# Editing a minibinder against an SprT-like domain-containing protein

The starting design is a 64-residue minibinder that lays two helices and an extended tail against its target, an SprT-like domain-containing protein.

Target sequence: MHVEKSLQGHKRLPVAIKLLDTKFGEIEKLINPELLPQLKSVPIWLNKDIRTGACYHPNPKWLEANDRMPEKCRCIELQNIHHFIDWEKTQPMMVLHELAHAFHHQVHGFKNPVITAAYKNIVASGKYEKVKHVNGKLQRHYALSNEKEYFSECTEAYFGRNDFYPFTREELKAFDPQGYAMVETVWKVKK

Starting binder: QQDRSRSDRRRRRRAYDEMYRQLEREARRRGGLTPDMWFRFREEYERRYGDPDDLGYTKPNFAQ

This is the structural model for those sequences.
């Protein structure tokens, strides 16, 4: 774990570290144990407020182009500890979301045909165009941003709770059965 | 060629960051960021600069 220098002694740093430890403990109980060594090898960068939310960095050329540290490539970055702490109620699976991007990139490659097929199916169906968000409104699902986001959103719904319907594993199975099956295949879920 | 590609990626990332800051300002004025605003932002960026998918972008908070 890498901690930004400006967070040294910051009063919210212990809170963020404790939350991160809690989230890793939850993920360890949810994921096929065979995959845990690969997920635990993904470094995490913790920053005060350099940008919004969290991300995963797949491409060193984009890091270089933005005068950002190339060492962050293939790492998760929690870009804002306040967002990580404060958004937990509505995005409880933020860490798993970014780990899913890392897993997608490093283990499967971003051109995984099972993921691509499930994404194309849900896009063609139109079912995600107008779904309930935790804010109570019917809105376009964030998963429609691209297939990488679709994979991470389905992962959240399957293993935890997402902020867009389908929120849960049972809802995912009923509403998006190909997405449900894709998650089980890709994550090697034991039944 | 390689240098031109790096310069182009830098320009596109700076544009993304600037447009994203504008999106955040508009969201504050409107009382929150919506998925409609997010997808319009992505569509406009893609129209001007091409596909942003490799920029390592961040899921917004739509619950505000």
């Amino acid at each position: 774990m890498h901690v930004e220098k400006s967070l040294q002694g910051h009063k919210r740093l212990p809170v963020a570290i404790k939350l991160l430890d809690t989230k890793f403990g939850e993920i360890e109980k949810l994921i096929n144990p065979e995959l845990l060594p690969q997920l635990k090898s993904v470094p995490i960068w913790l920053n005060k407020d350099i940008r919004t939310g969290a991300c995963y960095h797949p491409n060193p050329k984009w890091l270089e182009a933005n005068d950002r540290m190339p060492e962050k490539c293939r790492c998760i970055e929690l870009q804002n500890i306040h967002h990580f702490i404060d958004w937990e109620k509505t995005q409880p699976m933020m860490v798993l979301h970014e780990l899913a991007h890392a897993f997608h990139h490093q283990v499967h490659g971003f051109k995984n045909p099972v993921i691509t097929a499930a994404y194309k199916n849900i896009v063609a169906s139109g079912k995600y165009e107008k779904v309930k968000h935790v804010n109570g409104k019917l809105q376009r699902h964030y998963a429609l941003s691209n297939e990488k986001e679709y994979f991470s959103e389905c992962t959240e719904a399957y293993f935890g709770r997402n902020d867009f319907y389908p929120f849960t594993r049972e809802e995912l199975k009923a509403f998006d059965p190909q997405g449900y099956a894709m998650v089980e295949t890709v994550w090697k879920v034991k039944k | 060629q390689q240098d031109r590609s790096r310069s182009d990626r830098r320009r596109r990332r700076r544009a993304y960051d600037e447009m994203y800051r504008q999106l955040e300002r508009e969201a504050r004025r409107r009382g929150g960021l919506t998925p409609d605003m997010w997808f319009r932002f992505r569509e406009e960026y893609e129209r001007r600069y091409g596909d942003p998918d490799d920029l390592g972008y961040t899921k917004p908070n739509f619950a505000q």

The binder's arginine-rich first helix rests against target Trp62 and forms salt bridges nearby. On the second helix, Trp38 and Phe39 cover the target's loop around Tyr142. In the tail, binder Lys59 pairs with target Glu153 and Asp163, while binder Asn61 leans on target Trp87.

All structures and binding effects here come from computation, not measurement. Each variant edits the reference, meaning the best binder so far, and is compared with it.

## Isoleucine in place of Arg6, glutamine in place of Arg13, lysine in place of Asn61

The modelled interaction is essentially unchanged, so the reference stays. Gln13 removes a positive charge near target Arg51 and Arg68 and hydrogen-bonds to target Trp62, but Ile6 gives up a salt bridge to target Glu64. These effects may cancel. Lys61 keeps the contact with target Trp87.

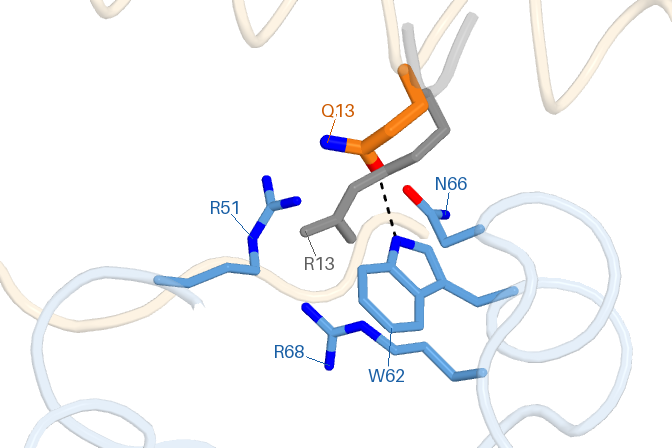
Glutamine (orange) in place of Arg13 (gray), with target Arg51, Trp62, Asn66 and Arg68 in blue. Here and below, any dashes link polar atoms that lie close in one sampled model; the discussion ignores those that don't recur across predictions.

## Arginine in place of Asn61

This edit weakens the modelled interaction and is dropped. Arginine still meets target Trp87, but binder Pro60 loses its backbone hydrogen bond to target Gln91, and binder Phe62 leaves target His133. The long side chain may unsettle its neighbours.

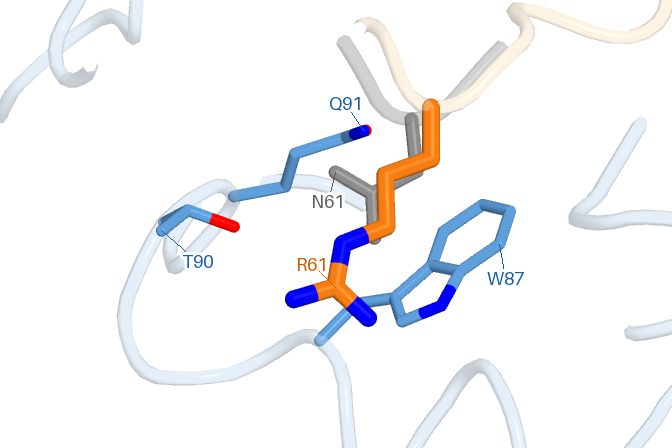
Arginine in place of Asn61, with target Trp87, Thr90 and Gln91.

## Isoleucine in place of Arg10, glutamate in place of Asp17, tyrosine in place of Lys59

The modelled interaction gets much weaker, and none of these is kept. Every edit undoes charge pairing: position 10 with target Asp67, position 17 with target Arg51, and position 59 with target Glu153 and Asp163. Tyr59 lies against target Tyr142 and Glu149 but offers no positive charge. The lost salt bridges are a likely cause, though no single edit can be blamed.

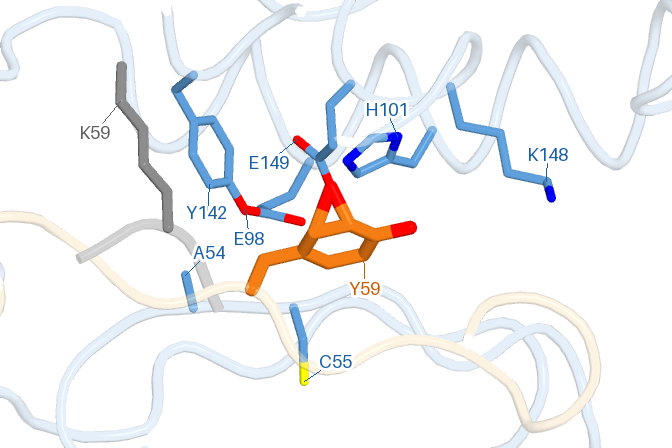
Tyrosine in place of Lys59, with target His101, Tyr142 and Glu149.

## Leucine in place of Glu24

Little changes in the modelled interaction, and Glu24 stays. Leucine loses the hydrogen bond to target Thr52 and finds no lasting contact, suggesting that this bond contributes little.

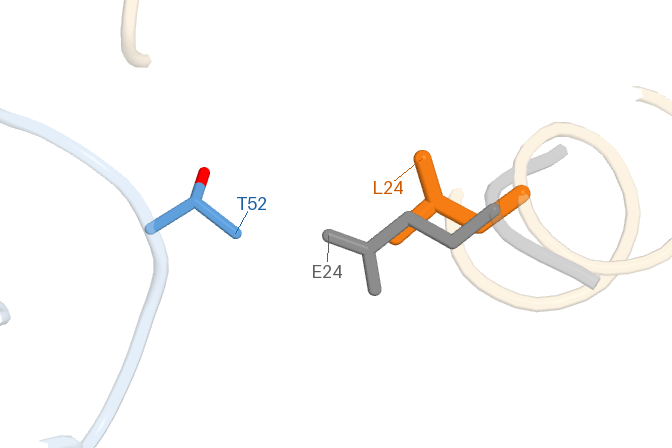
Leucine in place of Glu24, with target Thr52.

## Alanine in place of Pro35, methionine in place of Leu55, glycine in place of Ala63

The modelled interaction holds about level, leaving the reference as it is. Ala35 trades proline's contact with target Phe164 for one with target Arg140 and a backbone hydrogen bond to target Gln139. Met55 rests on target Trp62 as leucine does, while Gly63 lets go of target Thr90.

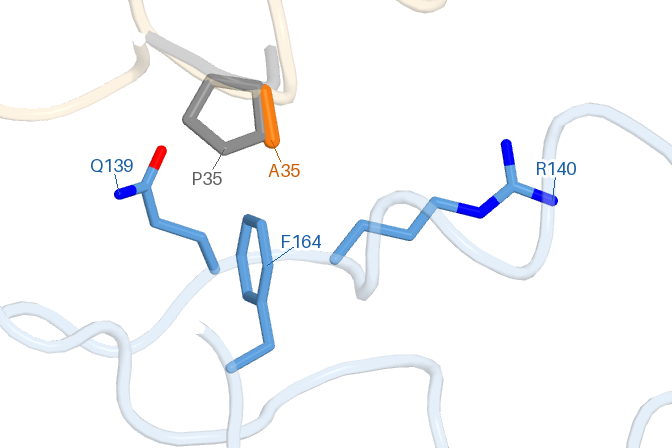
Alanine in place of Pro35, with target Gln139, Arg140 and Phe164.

## Glutamate in place of Tyr20, serine in place of Asp53, tyrosine in place of Phe62

Together these make the modelled interaction far weaker, and they are discarded. Glu20 gains a salt bridge to target Arg51, position 53 shifts its hydrogen bond from target Asn146 to target Lys148, and the ring at 62 loses target Tyr142. This mixed exchange does not clearly explain so large a drop.

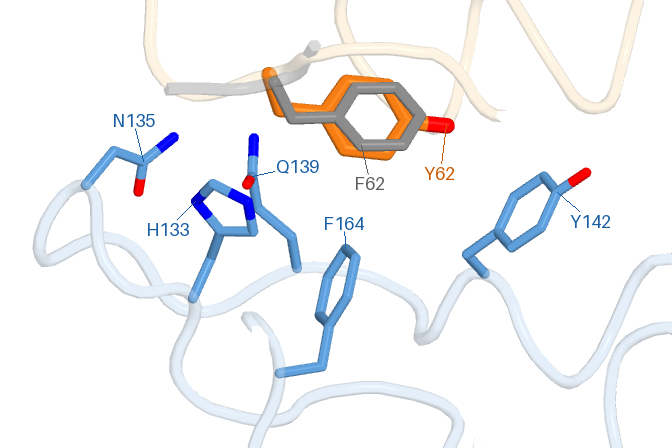
Tyrosine in place of Phe62, with target His133, Asn135, Tyr142 and Phe164.

## Glutamine in place of Asp53, isoleucine in place of Lys59, glutamate in place of Pro60

The modelled interaction is again much weaker, so the reference stands. The variant cannot be placed reliably on the target, leaving its contacts unknown. Removing the lysine and adding an acid beside it plausibly suits target Glu153 and Asp163 poorly, but the edit at 53 could also contribute.

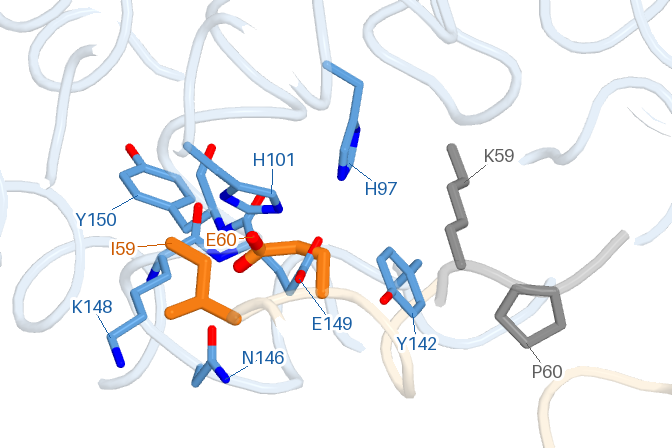
Isoleucine in place of Lys59 and glutamate in place of Pro60, overlaid on the reference pose, with target His97, Tyr142 and Glu149.

## Phenylalanine in place of Asn61

The modelled interaction gets stronger, and this variant becomes the reference. Where asparagine meets only target Trp87, the ring nestles among target Gly53, His83, Phe84, Trp87, Gln91 and Met94. It probably fills a pocket whose aromatic and nonpolar surfaces a small amide leaves uncovered. Elsewhere, binder Tyr20 engages target Arg51 and Thr52, while binder Arg10 parts from target Ala65.

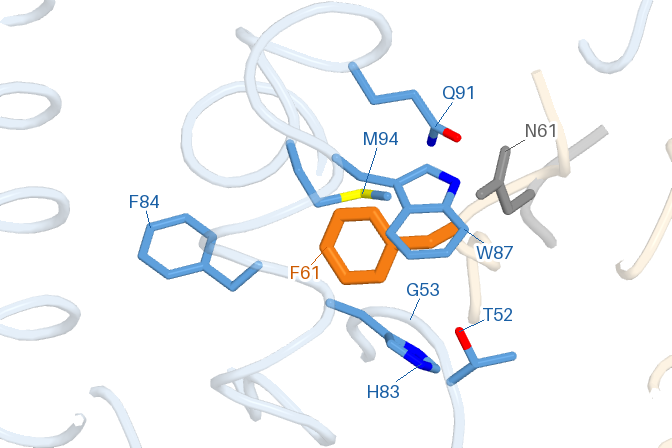
Phenylalanine in place of Asn61, with target His83, Phe84, Trp87 and Met94.

## Tyrosine in place of Arg6, aspartate in place of Arg13, tryptophan in place of Asp54

A much weaker modelled interaction rules this variant out. Asp13 turns a like-charge encounter with target Arg68 into a salt bridge, and position 6 still only grazes target Glu64. However, binder Trp54 and Arg12 are now out of contact with target Trp62. Those losses may outweigh the new charge pair.

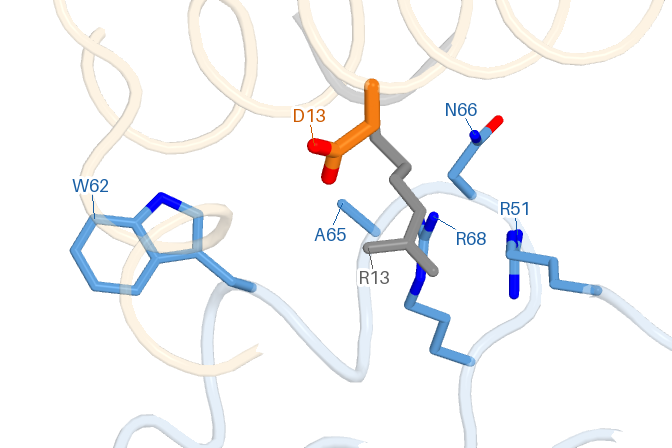
Aspartate in place of Arg13, with target Arg51, Trp62, Asn66 and Arg68.

## Leucine in place of Tyr57

The modelled interaction is about as strong as before, and Tyr57 stays. Leucine loses target Pro58 but preserves the backbone hydrogen bond with target Tyr56 and the contacts with target His101, Phe110 and Lys148. An aromatic ring seems dispensable here.

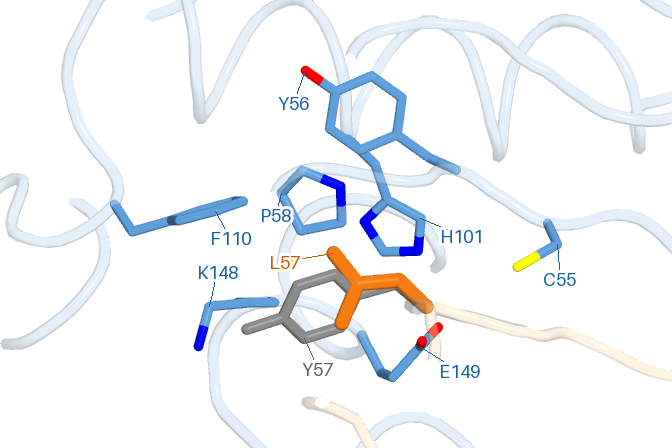
Leucine in place of Tyr57, with target Tyr56, His101, Phe110 and Lys148.

## Tyrosine in place of Arg13, glutamine in place of Phe39, glutamine in place of Phe61

This combination weakens the modelled interaction and is set aside. Tyr13 gains contacts around target Trp62, but Gln39 all but abandons the target loop from Arg140 to Ser145. Gln61 stays in the pocket and hydrogen-bonds to the target backbone, yet loses target Phe84. Polar amides may be poor substitutes for one or both rings.

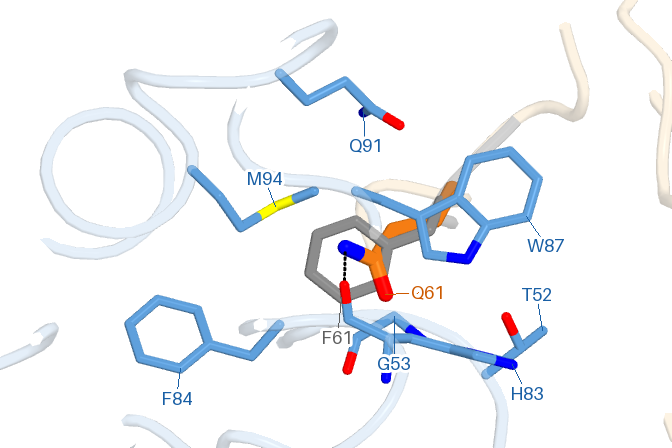
Glutamine in place of Phe61, with target Gly53, His83, Phe84 and Trp87.

## Methionine in place of Arg13, phenylalanine in place of Tyr20, tyrosine in place of Phe39

The modelled interaction strengthens, and all three edits join Phe61 in the reference. Met13 removes a positive charge beside the target's arginines and lies against target Trp62 and Arg68. Phe20 trades a hydrogen bond to target Thr52 for close contact with it.

Tyr39 keeps the old ring's contacts and adds hydrogen bonds to target Arg140 and Ser145 and to that loop's backbone. A hydroxyl appears well suited to this polar loop, though the gain belongs to the edits as a group.

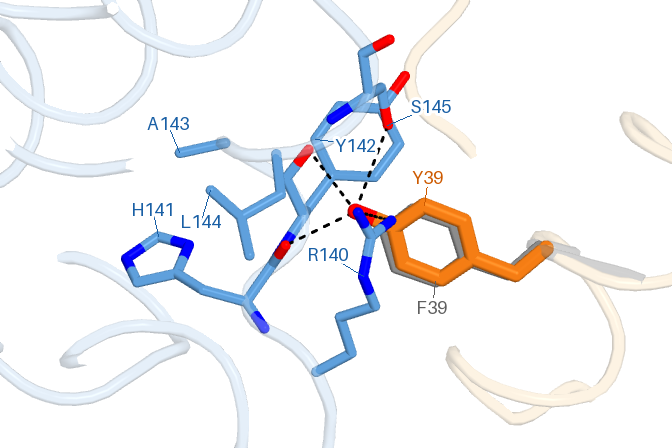
Tyrosine in place of Phe39, with the target stretch from Arg140 to Ser145.

## Glutamine in place of Arg9

Here the modelled interaction gets weaker, so Arg9 stays. Glutamine still touches target Lys61 and Trp62, but loses the salt bridge to target Glu64 and the hydrogen bond to target Lys61's backbone. Arginine's charge and reach probably both help.

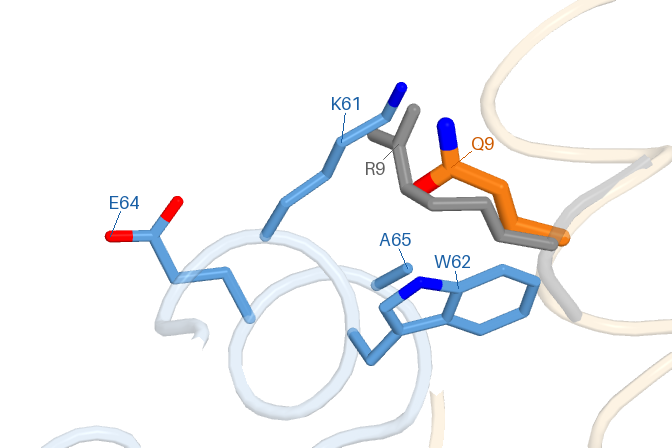
Glutamine in place of Arg9, with target Lys61, Trp62, Glu64 and Ala65.

## Aspartate in place of Glu24, asparagine in place of Asp53, phenylalanine in place of Pro60

The result is a weaker modelled interaction, and the edits are dropped. Asp24 and Asn53 retain hydrogen bonds to target Thr52 and Asn146, respectively. Phe60 reaches target Met94 and His97 but gives up proline's contact with target Tyr142 and backbone bond to target Gln91. The binder also shifts, drawing its Arg9 off target Lys61 and Trp62, which may cost more than the ring gains.

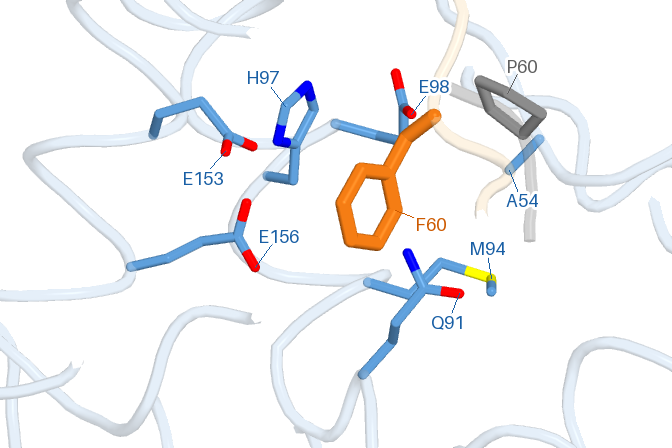
Phenylalanine in place of Pro60, with target Ala54, Gln91, Met94 and His97.

## Leucine in place of Thr58

This leaves the modelled interaction much the same, and Thr58 stays. The hydrogen bond to target Tyr142 comes from the binder's backbone and survives the edit. An added contact with target Cys55 brings no evident benefit.

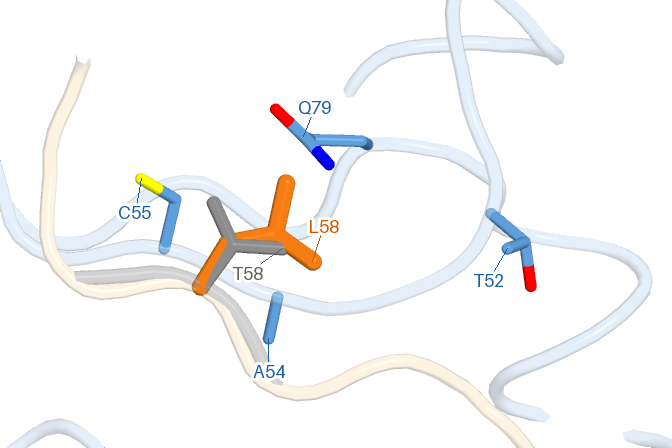
Leucine in place of Thr58, with target Thr52, Ala54, Cys55 and Gln79.

## Leucine in place of Met13

The modelled interaction hardly moves, and Met13 remains. Leucine keeps the contact with target Arg68 but loses target Trp62, suggesting that either nonpolar side chain serves.

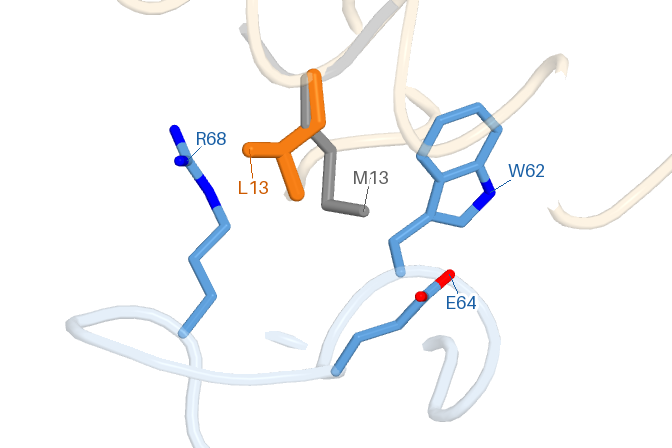
Leucine in place of Met13, with target Trp62, Glu64 and Arg68.

## The resulting design

The best design overall carries methionine in place of Arg13, phenylalanine in place of Tyr20, tyrosine in place of Phe39 and phenylalanine in place of Asn61. Its modelled interaction is much stronger than the starting design's, and its interface is confidently predicted.

Final binder: QQDRSRSDRRRRMRAYDEMFRQLEREARRRGGLTPDMWYRFREEYERRYGDPDDLGYTKPFFAQ

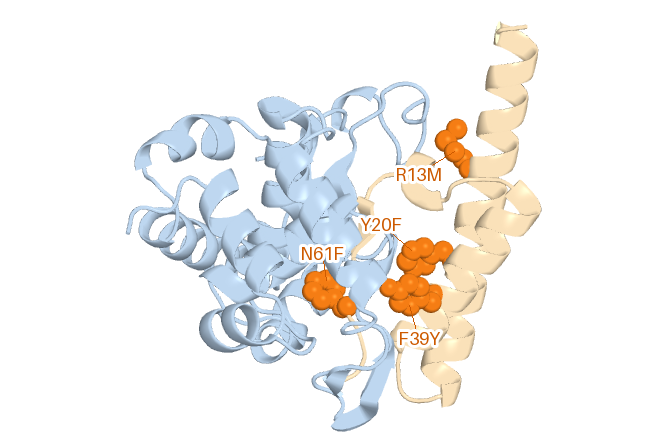
The final complex, with the target pale blue, the binder pale orange and the changed side chains as orange spheres.

## What this target wants from a binder

The predictions most clearly favor phenylalanine at binder position 61, in the pocket lined by target Phe84, Trp87 and Met94. They also favor Tyr39 against the target's Arg140 loop, together with nonpolar side chains at binder positions 13 and 20, although that gain is seen only as a set.

Among charges, they favor keeping binder Arg9 opposite target Glu64, and probably binder Lys59 among target Glu153, Glu156 and Asp163. Binder positions 57 and 58, which hydrogen-bond through their backbones, tolerate leucine, as do 13 and 24.

The predictions argue against arginine at binder position 61 and glutamine at 9. Less certainly, since these edits come in groups, they argue against losing the binder's charge at 59, its ring at 39 or its proline at 60. Added contacts alone do not ensure stronger predicted binding, especially when existing ones are lost in exchange.